The starting design was an antibody Fv modelled against a DUF1488 family protein from Burkholderiales. Its heavy chain sat against the target's strands and a neighboring loop, while its light chain spanned the N-terminal segment and one face of a helix.

Target sequence: MNDVRPPVYAGHDSVIVRMPIGRRLVRAIITREALETRFAAGHSQQDWVEAYHAHAQAIEAVVQDKLAKACPEPILISKYDF

Starting design: VH: QVQLQESGPGLVKPSETLSLTCTVSGFSISGDPYHWVRQAPGKGLEWLGVIDELRQPHYNTPFTSRLTISVDTSKNQFSLKLSSVTAADTAVYYCAREGFSSLFHWGQGTLVTVSS VL: EIVLTQSPDFQSVTPKEKVTITCRASQSVRSKLHWYQQKPDQSPKLLIKHASELLSGIPSRFSGSGSGTDFTLTINSLEAEDAATYYCQQIFIAPFTFGQGTKLEIK

Co-folded model of the target and the binder:
């Protein structure tokens, strides 16, 4: 089974995702800066989406950690979370 | 069961605004993205736009100046407005729900004819 | 914008034969590609999601493969009811474009 994560939506400064965690979809926002500085994404929306897919497991781990700390949705993921 | 039903006028005059509503029953539209797709007679499918899970619209490039997609969660409806229509906008218009990871459920479609 | 080009545009086929339809993306969409079947006067019906995941209720004669830019829909033993138009759609990045379609008819 290949990657079955829902489609992602690029905004002006972020990528908006729904991540399957357990039995639910968790909404998260990953900043452009996190994708560009920590995952070496290029500067286009397509580059951000590609970087998200290439590093989805690392991003998922941060989302799971923040959920354990009761952070509200949408979960914000910045460059400081890595 | 989830059902999507398109509604609106079947005939629109050139230069006017085409308005359609998609009513969702059996499921809350909160949390899911919803799409509009059209198909001109005898032609292929053309993706128009989507309203995402944070209620931000994303439009196909040729339509960015003419297309508005909006949602009314209290009525469990989302809508399409396409301004300044021409005969090229004659098509069957479909609304579709993006479930977990796919455009899983489509409405039956509604034909809109642009003619004087 | 990512352009999807299907091949062939049209094919007349004999029942029980294997049919292969291709979809080529102008740039990588990873595995984010769906296949739809559309019969006349009906809404499109999702057959395969994410290149290869067959939806529940779809006959096992349908399969999909590929990743990146090159994708294939296969019907291993064509049935008469498979006469339809088939579309690919990429769901990697908006605009979520469709291929131009492949019409299958029965000889």
């Amino acid at each position: 089974m290949n990657d079955v994560r829902p489609p992602v939506y690029a905004g002006h400064d972020s990528v908006i995702v729904r991540m399957p965690i357990g039995r639910r979809l968790v909404r998260a926002i990953i900043t452009r800066e996190a994708l560009e500085t920590r995952f070496a994404a290029g500067h286009s929306q397509q580059d951000w989406v590609e970087a998200y897919h290439a590093h989805a497991q690392a991003i998922e781990a941060v989302v799971q950690d923040k959920l354990a700390k009761a952070c509200p949705e949408p979960i914000l993921i910045s460059k400081y979370d890595f | 069961q989830v059902q999507l039903q398109e509604s609106g006028p079947g005939l629109v005059k050139p230069s006017e605004t085409l308005s359609l509503t998609c009513t969702v029953s059996g499921f809350s539209i909160s949390g899911d993205p919803y799409h509009w797709v059209r198909q001109a007679p005898g032609k292929g499918l053309e993706w128009l736009g989507v309203i995402d899970e944070l209620r931000q619209p994303h439009y196909n490039t040729p339509f960015t100046s003419r297309l508005t997609i909006s949602v009314d969660t209290s009525k469990n409806q989302f809508s399409l407005k396409l301004s300044s229509v021409t005969a090229a906008d004659t098509a069957v218009y479909y609304c579709a729900r993006e479930g977990f990871s796919s455009l899983f459920h489509w409405g039956q479609g509604t034909l809109v004819t642009v003619s004087s | 914008e990512i352009v999807l080009t299907q091949s062939p545009d049209f094919q007349s086929v004999t029942p029980k034969e294997k049919v292969t339809i291709t979809c080529r993306a102008s740039q990588s969409v990873r595995s984010k590609l769906h296949w739809y079947q559309q019969k006349p006067d009906q809404s499109p019906k999702l057959l395969i999601k994410h290149a290869s995941e067959l939806l529940s209720g779809i006959p096992s004669r349908f399969s999909g493969s590929g990743s990146g830019t090159d994708f294939t829909l296969t019907i291993n033993s064509l049935e008469a009811e498979d006469a339809a138009t088939y579309y690919c759609q990429q769901i990697f990045i908006a605009p979520f474009t469709f291929g131009q379609g492949t019409k299958l008819e029965i000889k």

Binder residues carry the prefix H: or L: for the heavy or light chain, and unprefixed residues belong to the target. Numbering is sequential along each chain and follows no antibody scheme. All structures and binding outcomes here were computed, and none was measured.

At the start, residues from both chains surrounded target P7 and Y9, and three acidic residues, H:D32, H:E53 and H:E98, formed salt bridges with target R18. CDR-L1 and CDR-L3 met the target helix at Q46, V49, E50 and H53. Each mutant was compared with the parent sequence, meaning the best design up to that point.

H:P33D, in CDR-H1, was predicted to weaken binding greatly. The proline had rested against target Y9 and R18, and the aspartate mutant could not be placed reliably on the target. An acid near an arginine can look attractive, but the compact nonpolar ring and its restraint on the backbone probably mattered more.

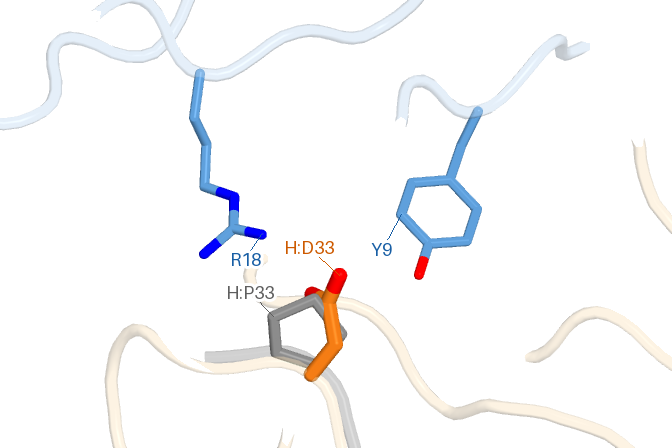
H:P33D laid onto the parent's pose near target Y9 and R18, with the old side chain in gray, the new one in orange and target residues in blue. Dashes in these pictures mark polar contacts in a single prediction; a bond that most other predictions lack is treated as absent in the text.

L:I93K, in CDR-L3, was computed to be highly unfavorable. The isoleucine had packed against Q46 and V49 on the target helix, whereas the lysine mutant gave no dependable model of the complex. A flexible, charged side chain was presumably a poor substitute for a branched hydrocarbon beside valine.

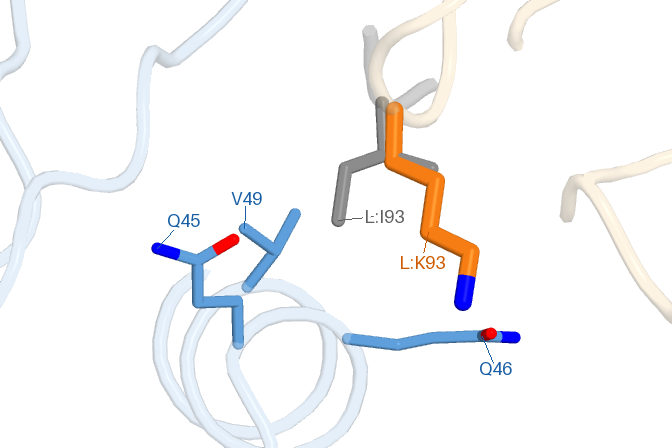
L:I93K overlaid on the parent's pose, with target Q45, Q46 and V49.

With H:P33N, predicted binding was sharply reduced, and the binding mode was uncertain. Asparagine is about the size of aspartate but neutral, so negative charge alone could not explain both results at this position. The likelier shared cause was the loss of proline's rigidity and its fit against target Y9 and R18.

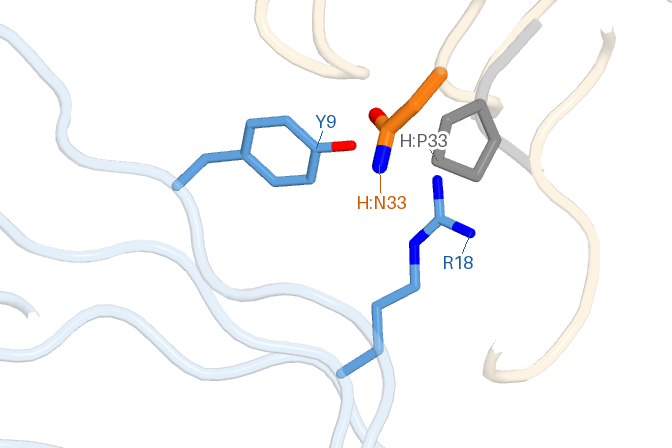
H:P33N beside target Y9 and R18.

H:Q56N, in CDR-H2, was predicted to strengthen binding. The glutamine had made no consistent contact with the target, and the asparagine, one methylene shorter, only grazed target I16 on a strand. So slight a contact did not clearly explain the gain. The mutation was carried forward into the parent sequence.

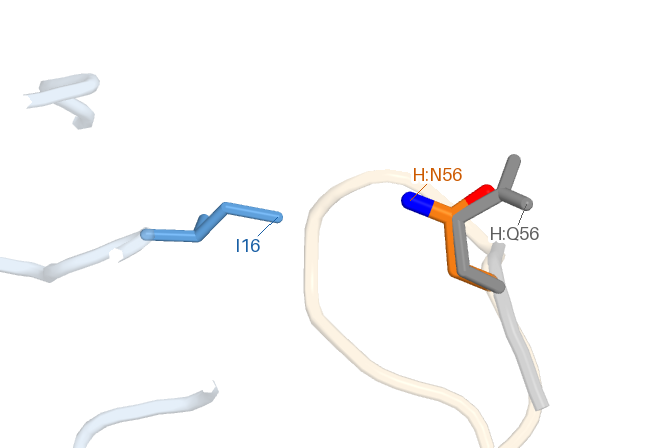
H:Q56N beside target I16.

L:I93Y was far inferior by the score. In the new parent sequence, the isoleucine lay against target Q45, Q46 and V49, but with tyrosine the complex could not be modelled with confidence. The large aromatic ring may have been the wrong shape for this patch of helix.

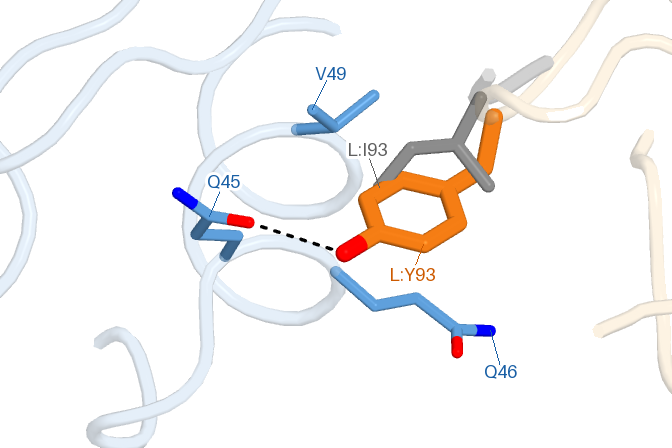
L:I93Y with target Q45, Q46 and V49.

L:I93S was predicted to diminish binding markedly. Serine is small and polar and probably could not cover the surface that isoleucine had, although no trustworthy pose was available to confirm this. Together with lysine and tyrosine, it suggested that the patch around target V49 called for a medium-sized aliphatic side chain.

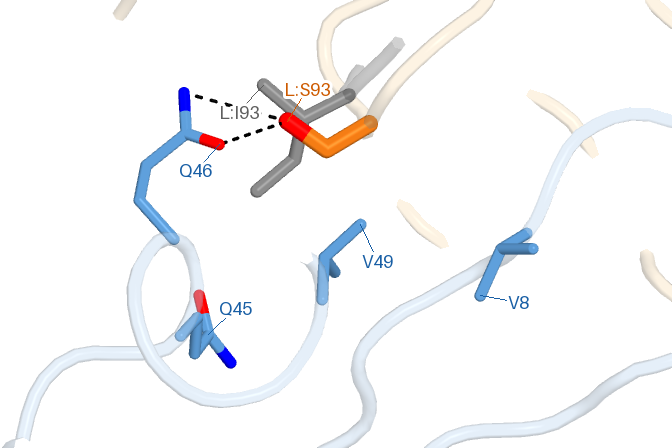
L:I93S with target V8, Q45, Q46 and V49.

L:E53T, in CDR-L2, was predicted to boost binding substantially. The glutamate had only brushed target N2 and V4, whereas threonine formed a hydrogen bond to N2. A short, neutral side chain with a hydroxyl appeared to suit the N-terminal segment, and removing a negative charge in the vicinity of target D3 may also have helped. This mutation joined H:Q56N in the parent sequence.

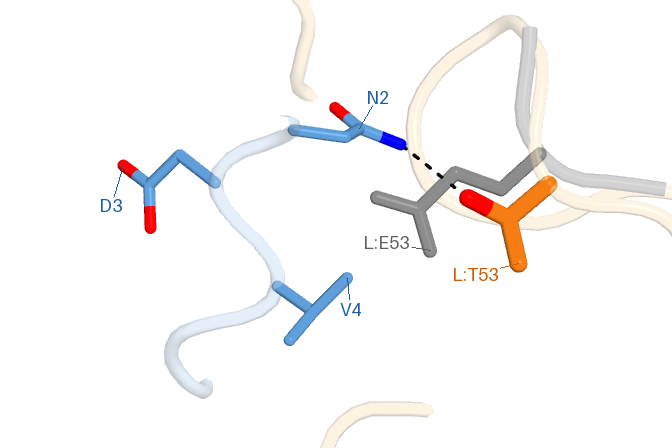
L:E53T beside target N2, D3 and V4.

L:F96L, in CDR-L3, was computed to be strongly unfavorable. The phenylalanine had packed against target P7 and Y9, and the leucine mutant had no well-defined placement. Aromatic rings pair well with both proline and tyrosine, so hydrophobicity without a broad, flat face was probably insufficient here.

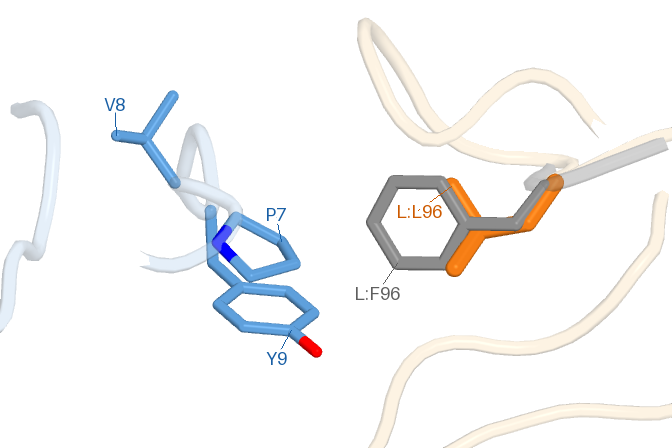
L:F96L superimposed on the parent's pose, with target P7, V8 and Y9.

For H:L54F, in CDR-H2, predicted binding was greatly reduced. The leucine had contacted target I16, I29 and P74. Phenylalanine kept those contacts and reached R27 as well, while H:D52 gained packing against I16. The contacts did not account for the loss, though the larger, stiffer side chain may have fitted this surface less comfortably.

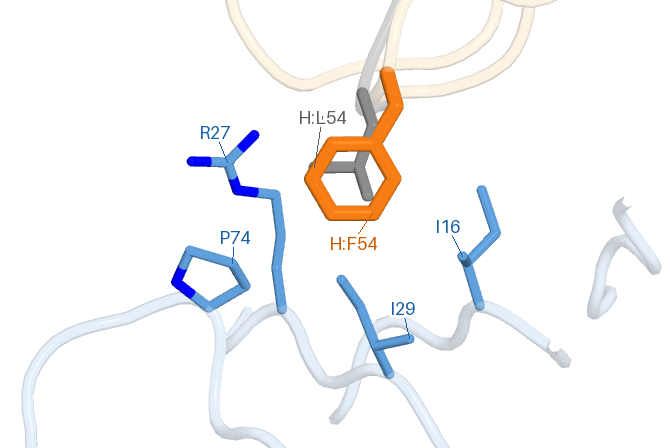
H:L54F among target I16, R27, I29 and P74.

H:E98M, in CDR-H3, was predicted to weaken binding severely. The glutamate had packed against target P7 and Y9, hydrogen-bonded to Y9, and held R18 through both a salt bridge and a backbone hydrogen bond. No reliable complex emerged with methionine. It offers similar length but no carboxylate, which pointed to the polar side-chain interactions as an important loss.

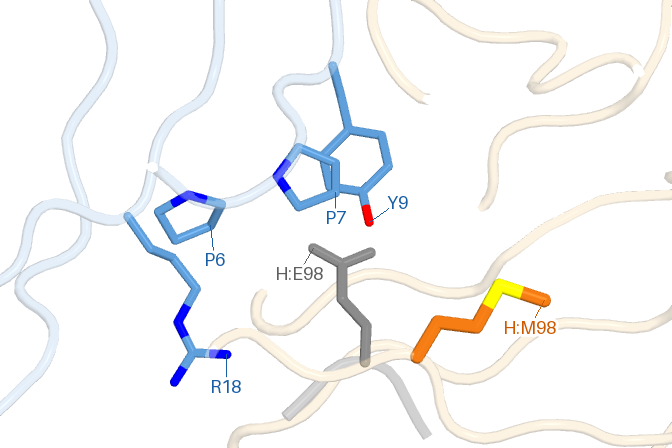
H:E98M with target P6, P7, Y9 and R18.

By the score, H:H58T in CDR-H2 was much inferior to the parent sequence. The histidine had leaned on target Y9, and the mutant's position on the target was left in doubt. Short, branched threonine probably lacked the reach and flat surface that imidazole presented to the tyrosine.

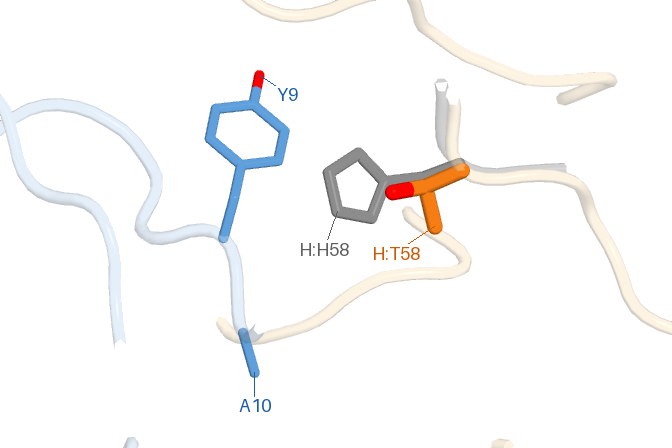
H:H58T near target Y9 and A10.

L:H50F, in CDR-L2, was predicted to diminish binding greatly. The histidine had packed against target V4 and hydrogen-bonded to the backbone of D3, while its own backbone bonded to N2. Phenylalanine packed against V4 and R5 but made neither hydrogen bond. Elsewhere, H:E53 regained a salt bridge to target R18 that the parent sequence lacked, and H:L54 lost contact with P74. Extra packing apparently could not replace polar bonds to the N-terminal segment.

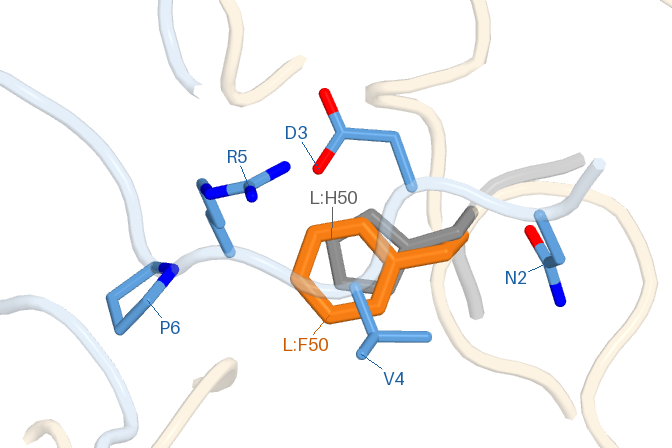
L:H50F alongside target N2, D3, V4, R5 and P6.

L:F92L, in CDR-L3, was computed to be very unfavorable. The phenylalanine had covered target V49, E50 and H53 on the helix. Leucine still touched V49 and H53 but no longer E50, and the contact between H:L54 and target P74 was also lost. The wider aromatic ring seemed better able to span this turn of helix.

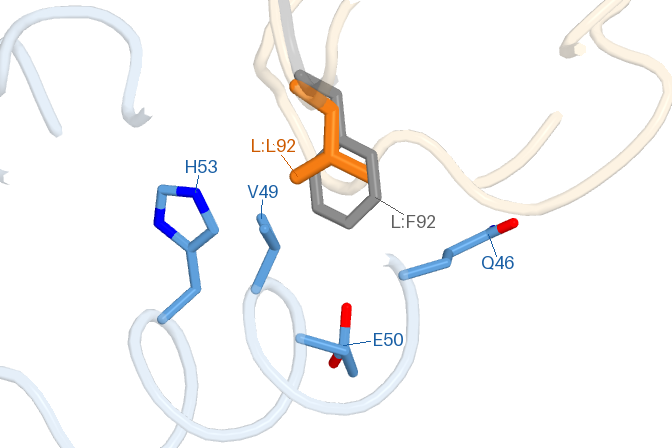
L:F92L with target Q46, V49, E50 and H53.

With H:G99Q, in CDR-H3, predicted binding was steeply reduced. The glycine had made only glancing contact with target R18 and L25, and the mutant could not be positioned with any certainty, so the contacts offered little explanation. The loop may have relied on glycine's backbone freedom or lacked room for a side chain.

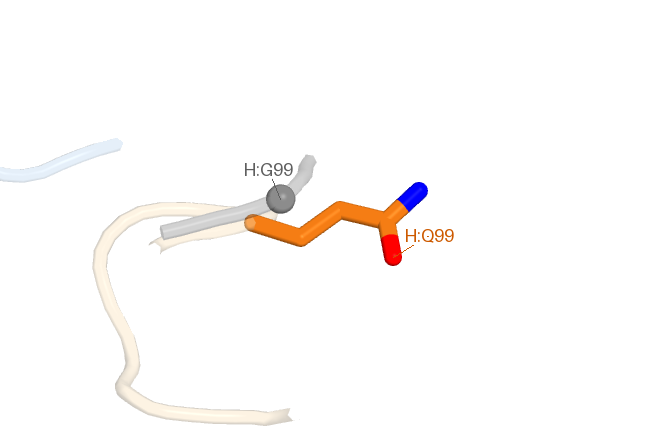
H:G99Q laid onto the parent's pose, with no target residue close enough to be drawn.

H:E98D was far inferior by the score and yielded no convincing bound arrangement. Aspartate keeps the charge but is one methylene shorter, which may have prevented it from engaging target Y9 and R18 together as glutamate had. Taken with the methionine mutant, this suggested that the position needed both charge and reach.

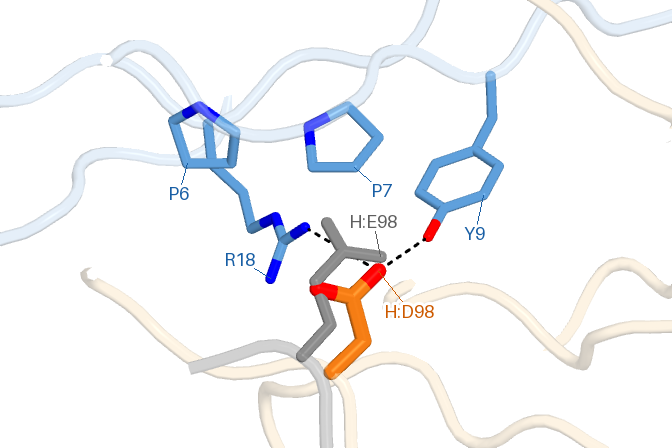
H:E98D with target P6, P7, Y9 and R18.

H:H58D was predicted to weaken binding by a wide margin, and its contacts could not be assigned reliably. Like threonine, aspartate removed the ring that had rested against target Y9, the simplest reading of both results. Burying a carboxylate there could have carried a further cost.

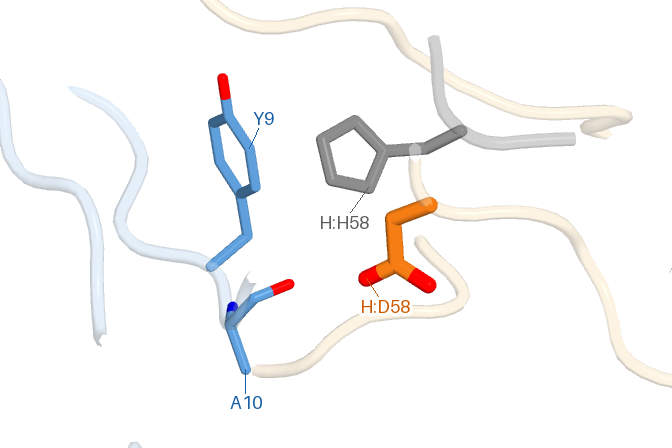
H:H58D near target Y9 and A10.

L:H50K was computed to be highly unfavorable. Lysine might in principle pair with target D3, but no credible pose replaced the histidine's contacts with N2, D3 and V4. Since neither a nonpolar ring nor a flexible amine served, the site seemed to prefer histidine's combination of a compact ring and hydrogen bonding.

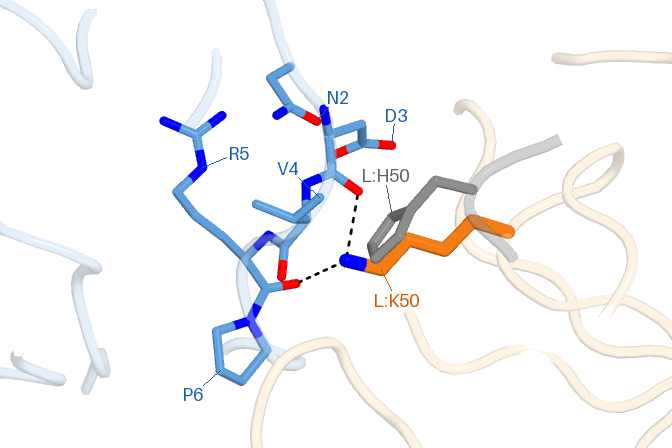
L:H50K alongside target N2, D3, V4, R5 and P6.

The best design overall carried H:Q56N and L:E53T. Its predicted binding was greatly improved over the starting design, and its interface was modelled with confidence.

Final design: VH: QVQLQESGPGLVKPSETLSLTCTVSGFSISGDPYHWVRQAPGKGLEWLGVIDELRNPHYNTPFTSRLTISVDTSKNQFSLKLSSVTAADTAVYYCAREGFSSLFHWGQGTLVTVSS VL: EIVLTQSPDFQSVTPKEKVTITCRASQSVRSKLHWYQQKPDQSPKLLIKHASTLLSGIPSRFSGSGSGTDFTLTINSLEAEDAATYYCQQIFIAPFTFGQGTKLEIK

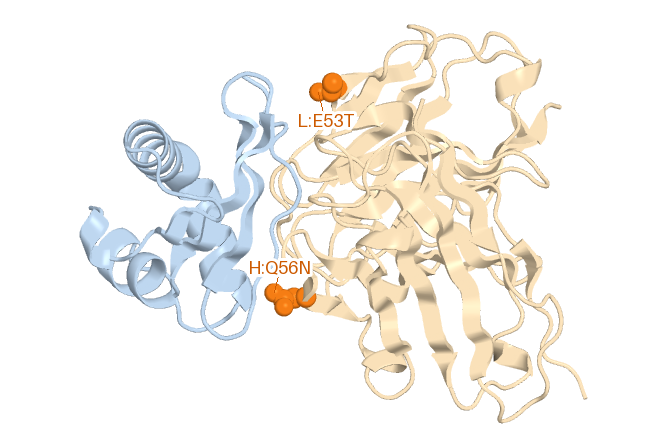
The whole final complex, with the target in pale blue, the binder in pale orange and the side chains that differ from the start as orange spheres.

The predictions favored a binder that enclosed target P7, Y9 and R18 with rings at H:P33, H:H58 and L:F96 and a full-length acidic side chain at H:E98, followed by glycine at H:G99. On the target helix, they favored aromatic L:F92 next to branched, aliphatic L:I93. Against target I16 and I29, H:L54 was preferred to a bulkier aromatic, and the shorter amide of H:N56 was preferred nearby. The N-terminal segment was best served by compact hydrogen-bonding residues, L:H50 and L:T53.

The changes to avoid, by these predictions, were replacing the rings around target Y9, shortening or neutralizing H:E98, trading either CDR-L3 phenylalanine for leucine, and putting a charged, bulky or small polar residue in place of L:I93. Neither additional contacts nor a nearby opposite charge was enough to make a mutation favorable, and side-chain shape and reach appeared to be the better guides.